The site on bacterial ribosome hibernation promoting factor is mostly β-strand surface, where small hydrophobic patches lie among acidic and basic side chains. A binder has to cover the nonpolar carbon without burying a charge that lacks a partner. Structures and binding effects here all come from computation, and none has been measured.

Target sequence: MHIYVNGRNIEITDAIKSYVKEKIGKVANHYDQIQGIEVVLSVIKNPSASGKHVAEVLCKTNSGTIKAEEAAESMYASIDLLADKLDRQVKKLKDKNLGSDKSSIRTEAVEGAEAEKEEETVEE

Starting nanobody: QVQLVESGGGLVQPRGSLRLSCAASGFTFINYWVSWYRQAPGKEREMVSTISPGGGDTNYSDSVKGRFTISRDNAKNTVYLHMNSLKPEDTAVYYCNAFNYYRDPWGQGTQVTVSS

Predicted complex (target, then binder):
Amino acid sequence: MHIYVNGRNIEITDAIKSYVKEKIGKVANHYDQIQGIEVVLSVIKNPSASGKHVAEVLCKTNSGTIKAEEAAESMYASIDLLADKLDRQVKKLKDKNLGSDKSSIRTEAVEGAEAEKEEETVEE
Amino acid sequence: QVQLVESGGGLVQPRGSLRLSCAASGFTFINYWVSWYRQAPGKEREMVSTISPGGGDTNYSDSVKGRFTISRDNAKNTVYLHMNSLKPEDTAVYYCNAFNYYRDPWGQGTQVTVSS
């Protein structure tokens, strides 16, 4: 499995690429139906004072797609937080597939990306 | 507008071969993962094969491993699925999907029918 790492308007060093692959790769090993992972890294020059380094991930699995993001004072810290969040979301998706017989028939029949207006609930 | 166009489907004999193509229009494939999926009548859509943006990594479902080969030609903005040793069970509509963080467009599909 490959983890693709991109920078949005920044250059990504080899050290950061390696760190992403190590941290996100550990999460990917917990779920064997991952098709591909892309991590997008960026820096916000004028944040609303929360964090300057943003790490975003797309994780596409046979069961669905996970998108997550985290921000922190350093890129390494944002990647750490992102890995933790991704791990929780992958586990949640895995548990949903294993623990629910009826939900397993929800293929999400996504051909042509007609999405998804009924995600209704998870708003917090 | 962003489109994926599949081609190369058709009717083929068992143990025959076909090559499917997926061409991108309105964008370039270079930073995208590209997957082939298939869906037979009454079945769930299933992943068949995936290729990484650089072409260095490929994945295959167990049902096609050893018979199908995915490849890409970024200069032609096209991904191929070479299908050999075809079986009636490979009969399905085959879809191309490209994805990165920003987009995950799908093609309209091409029918492959393997009949005795």

Numbering is sequential along each chain, with no antibody scheme applied. Each mutant is built on and compared with the incumbent, the best design so far. Residues belong to the nanobody unless identified as the target's.

## Mutant 1: Y101→L

Y101, in CDR3, lies against target V40, E56, V57, L58 and K67. It hydrogen-bonds to target E56 and, through the backbone, to target E38 and K67. With leucine, predicted affinity falls. No reliable pose emerges, suggesting that hydrophobicity alone cannot replace the ring and hydroxyl.

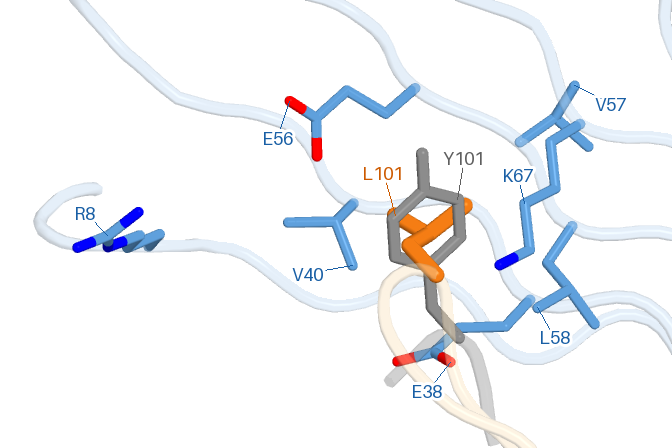
Y101→L near target V40, E56 and L58, with the old side chain gray, the new one orange and target residues blue. The close-ups each come from a single predicted structure, whose polar contacts are dashed; some don't hold up in repeat predictions, and the text doesn't count them.

## Mutant 2: F29→L

F29, in CDR1, has no persistent contact with the target. The leucine mutant is inferior by the score, and its placement is uncertain. Contacts do not explain this, though F29 may support the loop's shape.

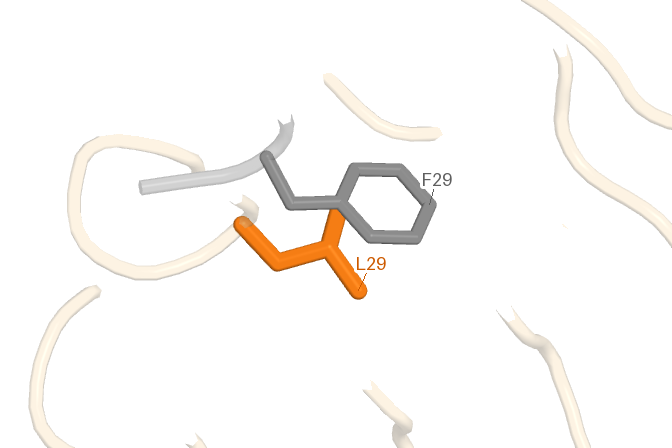
F29→L, with no target residue near enough to draw.

## Mutant 3: Y101→K

Lysine replaces the tyrosine that bonds to target E56. The edit is predicted to weaken binding, and the pose is unresolved. Lysine could pair with a glutamate, but probably covers the nonpolar patch poorly.

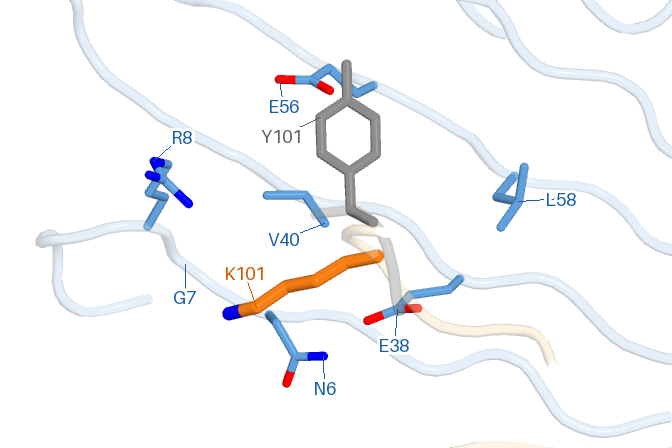
Y101→K near target R8, E38, E56 and L58.

## Mutant 4: W33→S

W33, in CDR1, rests on target H2, Y4 and G36. Predicted affinity falls with serine, and no dependable pose is found. Glycine leaves the target's backbone exposed, and a broad indole can likely cover it where serine leaves a gap.

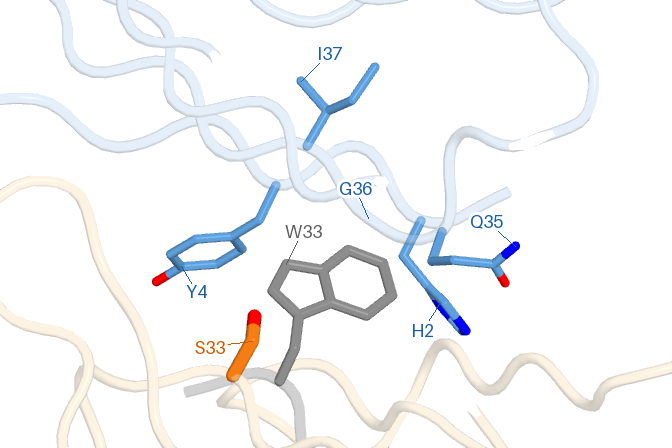
W33→S beside target H2, Y4 and G36.

## Mutant 5: Y101→Q

Glutamine takes the place of the ring lying on target V40 and L58. This mutant is inferior by the score and has no settled pose. An amide can hydrogen-bond, but seemingly lacks the nonpolar surface needed.

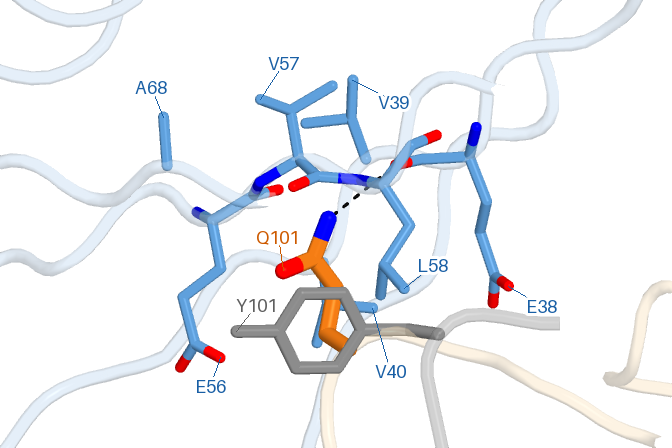
Y101→Q near target E38, V40, E56 and L58.

## Mutant 6: Y101→V

Valine puts a short, branched group where tyrosine spans target V40, L58 and K67. Binding is predicted to weaken, with the pose uncertain. Valine probably cannot reach across the patch.

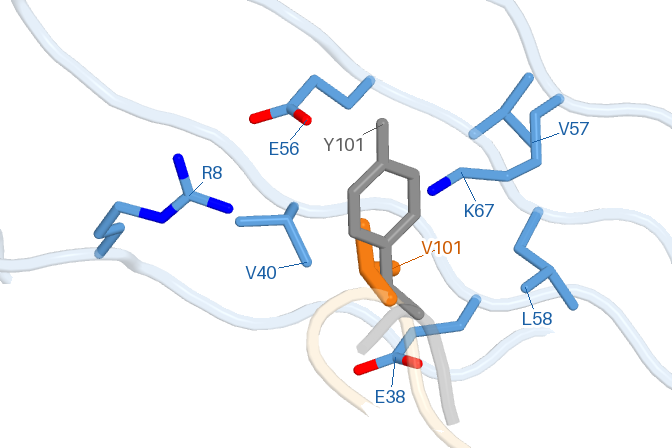
Y101→V facing target V40, L58 and K67.

## Mutant 7: F99→G

F99, in CDR3, contacts target G36, L58 and K60. Glycine lowers predicted affinity and yields no trustworthy pose. Removing the ring presumably uncovers target L58 and may also loosen the loop.

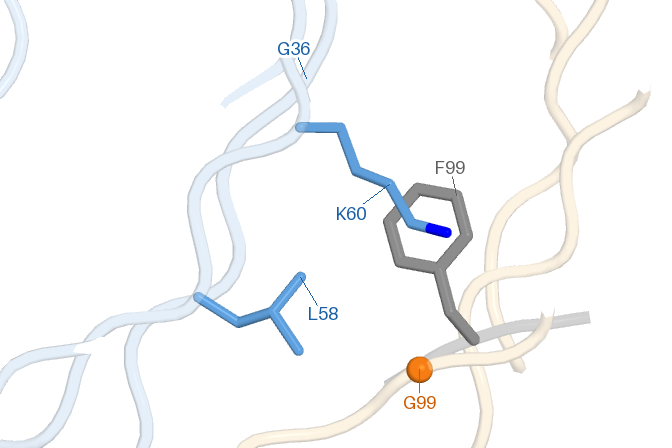
F99→G near target G36, L58 and K60.

## Mutant 8: Y101→F and Y102→E

Y101 loses its hydroxyl, the likely partner of target E56, while Y102, which only grazes target R8 and V40, becomes acidic. The pair is inferior by the score, with no reliable pose. Either the missing hydroxyl or the added charge could be responsible.

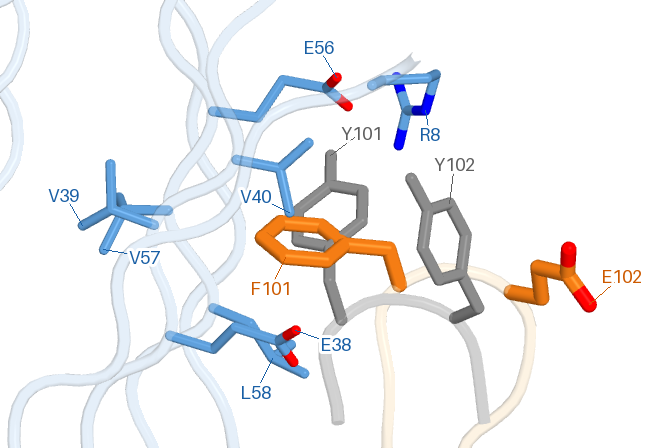
Y101→F and Y102→E near target R8, V40 and E56.

## Mutant 9: Y101→R

Arginine replaces the tyrosine that contacts target E38, E56 and K67. Predicted affinity falls and the placement is unclear. Although flat at its tip, arginine is flexible and charged, and apparently a poor stand-in for the ring.

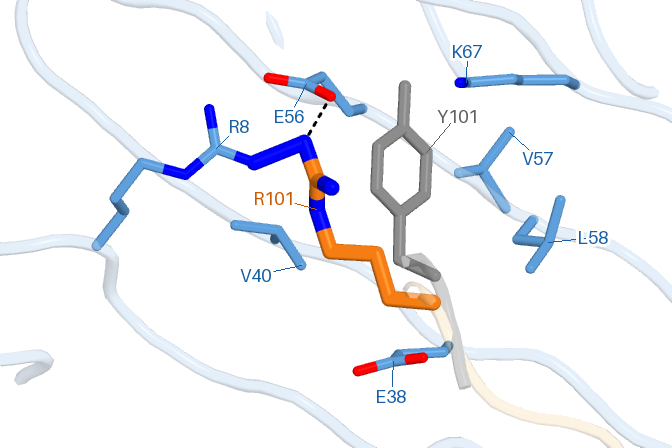
Y101→R near target E38, E56 and K67.

## Mutant 10: F29→L and P53→R

F29 has no lasting target contact, while P53, in CDR2, sits against target Y4. Predicted affinity rises sharply, and this mutant becomes the incumbent with both edits.

R53 keeps the contact with target Y4 and adds a salt bridge to target E38, while L29 stays off the interface. Since F29→L alone was unfavorable, the gain points to arginine, probably because it reaches an acid that proline cannot pair with. R53 is not tested without L29.

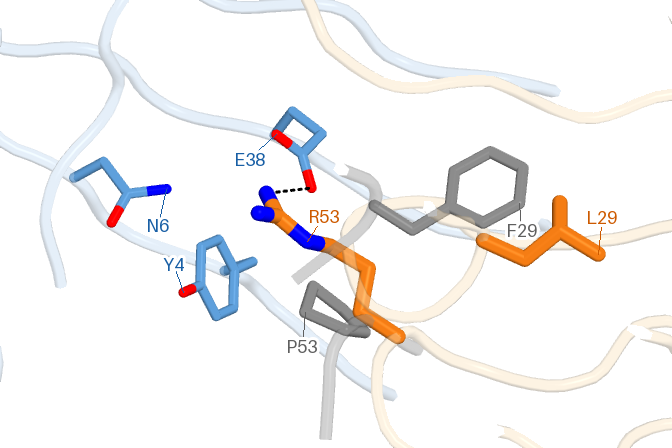
P53→R, made together with F29→L, near target Y4, N6 and E38.

## Mutant 11: S35→A and D57→E

S35, in CDR1, hydrogen-bonds to target Q35, and D57, in CDR2, touches and hydrogen-bonds to target H2. Together the edits are predicted to weaken binding greatly, leaving no credible pose. Alanine cannot make the serine's bond and glutamate shifts the carboxylate outward, but their effects cannot be separated.

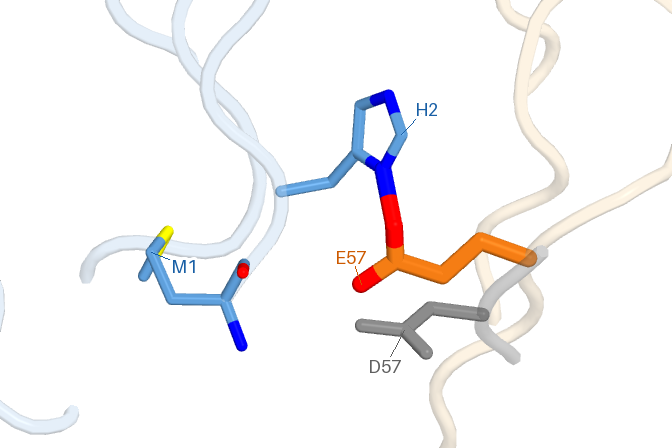
D57→E, from the mutant also carrying S35→A, beside target M1 and H2.

## Mutant 12: D57→R

The aspartate bonded to target H2 becomes arginine, reversing the charge. The result is superior by the score, so R57 joins the incumbent. It lies along target M1 and H2 and hydrogen-bonds to the backbone of that methionine. Its reach may help, as may a positive charge against a target rich in acids.

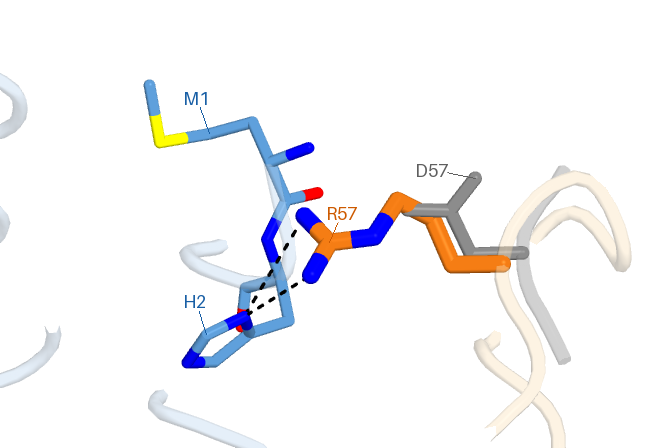
D57→R beside target M1 and H2.

## Mutant 13: N100→T

N100, in CDR3, makes only glancing contact with target E38 and L58. Threonine causes a steep fall in predicted affinity, and the pose becomes uncertain. Such light contacts do not account for this. A β-branched residue might distort the backbone between F99 and Y101.

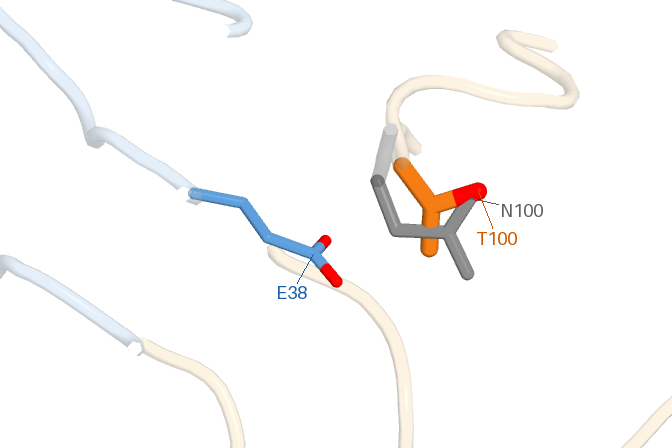
N100→T near target E38, with the mutant laid onto the earlier design's pose.

## Mutant 14: S52→A

S52, in CDR2, has no consistent target contact. Alanine is predicted to strengthen binding and is carried forward. A52 touches target H2, and elsewhere D104 gains a salt bridge to target K60. Dropping the hydroxyl may let the surfaces settle closer without burying a polar group.

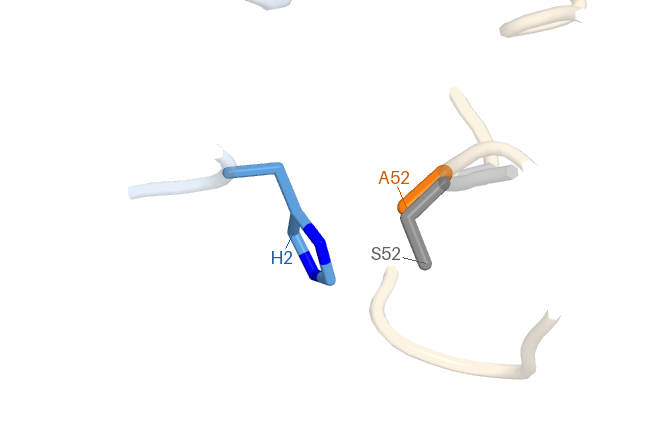
S52→A beside target H2.

## Mutant 15: F99→N

In the incumbent, F99 covers target Q35, G36, L58 and K60. The asparagine mutant is far inferior by the score and lacks a reliable pose. Together with the glycine result, this suggests a need for a large nonpolar side chain.

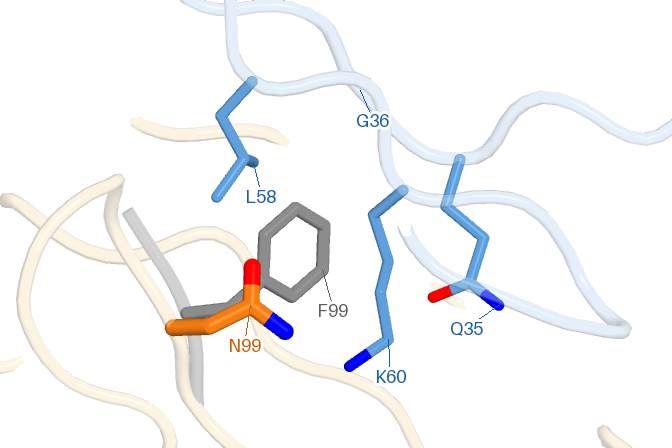
F99→N near target Q35, G36, L58 and K60, with the mutant laid onto the earlier design's pose.

## Mutant 16: Y101→N

Y101 retains its hydrogen bonds and now lies against target E38 as well as V40, E56, V57, L58 and K67. With asparagine, predicted affinity falls heavily and no clear pose remains. The gains in CDR2 apparently cannot make up for losing this ring.

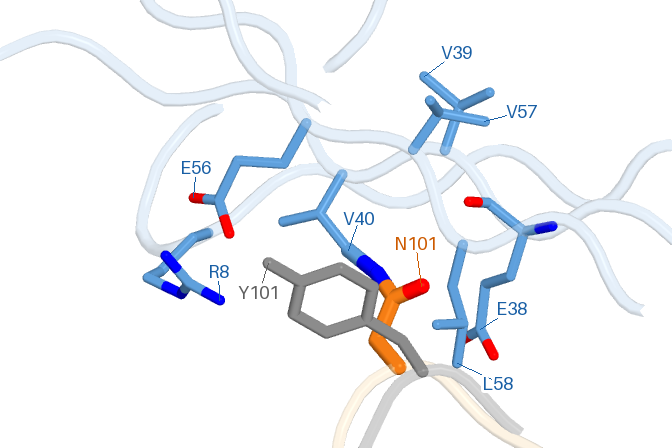
Y101→N near target E38, V40, E56 and L58.

## Mutant 17: R57→Q

In the current incumbent, R57 only brushes target M1 and H2. Glutamine is predicted to weaken binding considerably.

Q57 contacts both residues and hydrogen-bonds to target H2, and M47 gains contact with target Q35. However, T50 and F99 lose their contacts with target Q35, and the bridge from D104 to target K60 disappears. Local contacts do not explain the drop, so arginine may act through its charge or the overall seating of the nanobody.

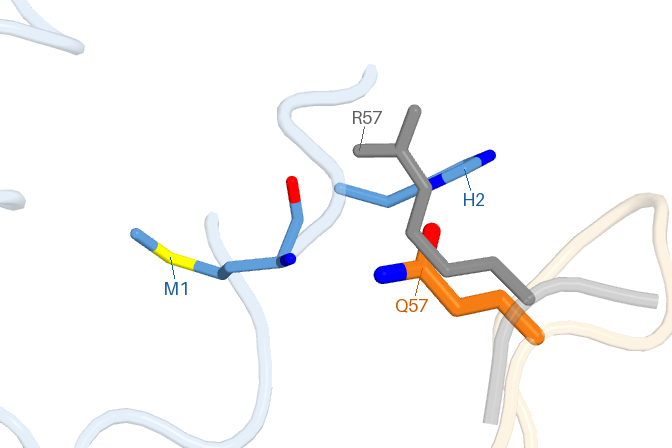
R57→Q beside target M1 and H2.

## Mutant 18: N97→G and D104→Y

Both CDR3 residues engage target K60, N97 by a hydrogen bond and D104 by a salt bridge. The double mutant is much inferior by the score, with its pose unresolved. Stripping the lysine of both partners is a plausible cause, though neither edit is tested alone.

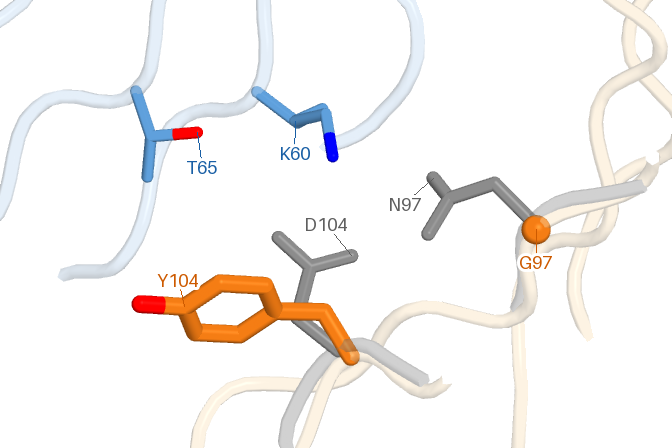
D104→Y and N97→G near target K60 and T65, with the mutant laid onto the earlier design's pose.

## Mutant 19: G54→D and G55→E

Neither of these CDR2 glycines contacts the target steadily. Predicted affinity is essentially unchanged, and the incumbent stays. D54 just skims target Y4 and E55 makes no lasting contact, so both acids probably remain largely in solvent.

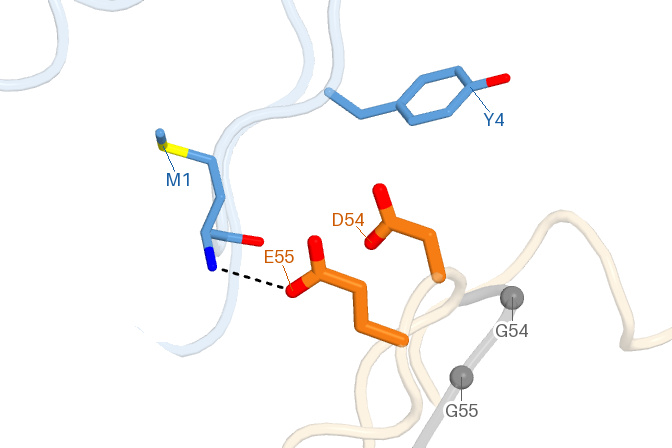
G54→D and G55→E near target M1 and Y4, with the old binder laid onto the new pose.

## The resulting design

The best design carries F29→L, S52→A, P53→R and D57→R. It is far superior to the start by the score, and its interface is predicted with confidence.

Final sequence: QVQLVESGGGLVQPRGSLRLSCAASGFTLINYWVSWYRQAPGKEREMVSTIARGGGRTNYSDSVKGRFTISRDNAKNTVYLHMNSLKPEDTAVYYCNAFNYYRDPWGQGTQVTVSS

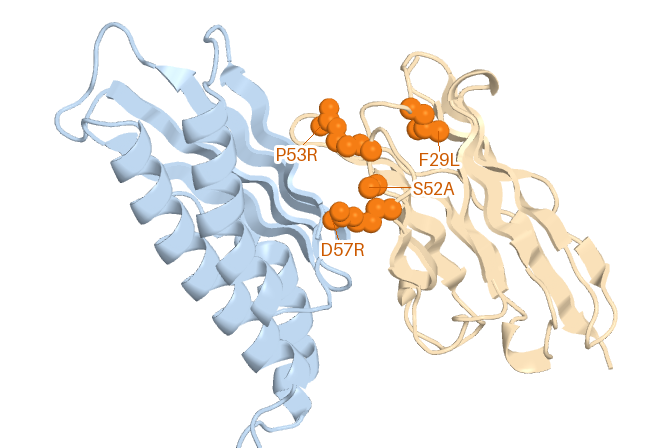
The final complex, with the target pale blue, the nanobody pale orange and side chains that differ from the start as orange spheres.

## What the target wants

The predictions favor three aromatic anchors: W33 over target H2, Y4 and G36, F99 over target G36, L58 and K60, and Y101 across target V40 and L58 with a hydrogen bond to target E56. Every replacement tried at these positions lowers predicted affinity, though phenylalanine at 101 appears only alongside another edit.

Around the anchors, they favor polar partners for the target's polar groups. R53 pairs with target E38, N97 and D104 with target K60, and S35 and framework Y37 with target Q35. The evidence for keeping S35, N97 and D104 comes from paired edits, and Y37 is untested. Near target M1 and H2, the preferred residues are a small nonpolar alanine at 52 and arginine at 57, while positions 54 and 55 tolerate acids.

The predictions argue against shrinking or charging the anchors, leaving target K60 unpaired, and assuming that a light contact is free to change. N100 and R57 scarcely touch the target, yet N100→T and R57→Q each bring a large loss in predicted affinity.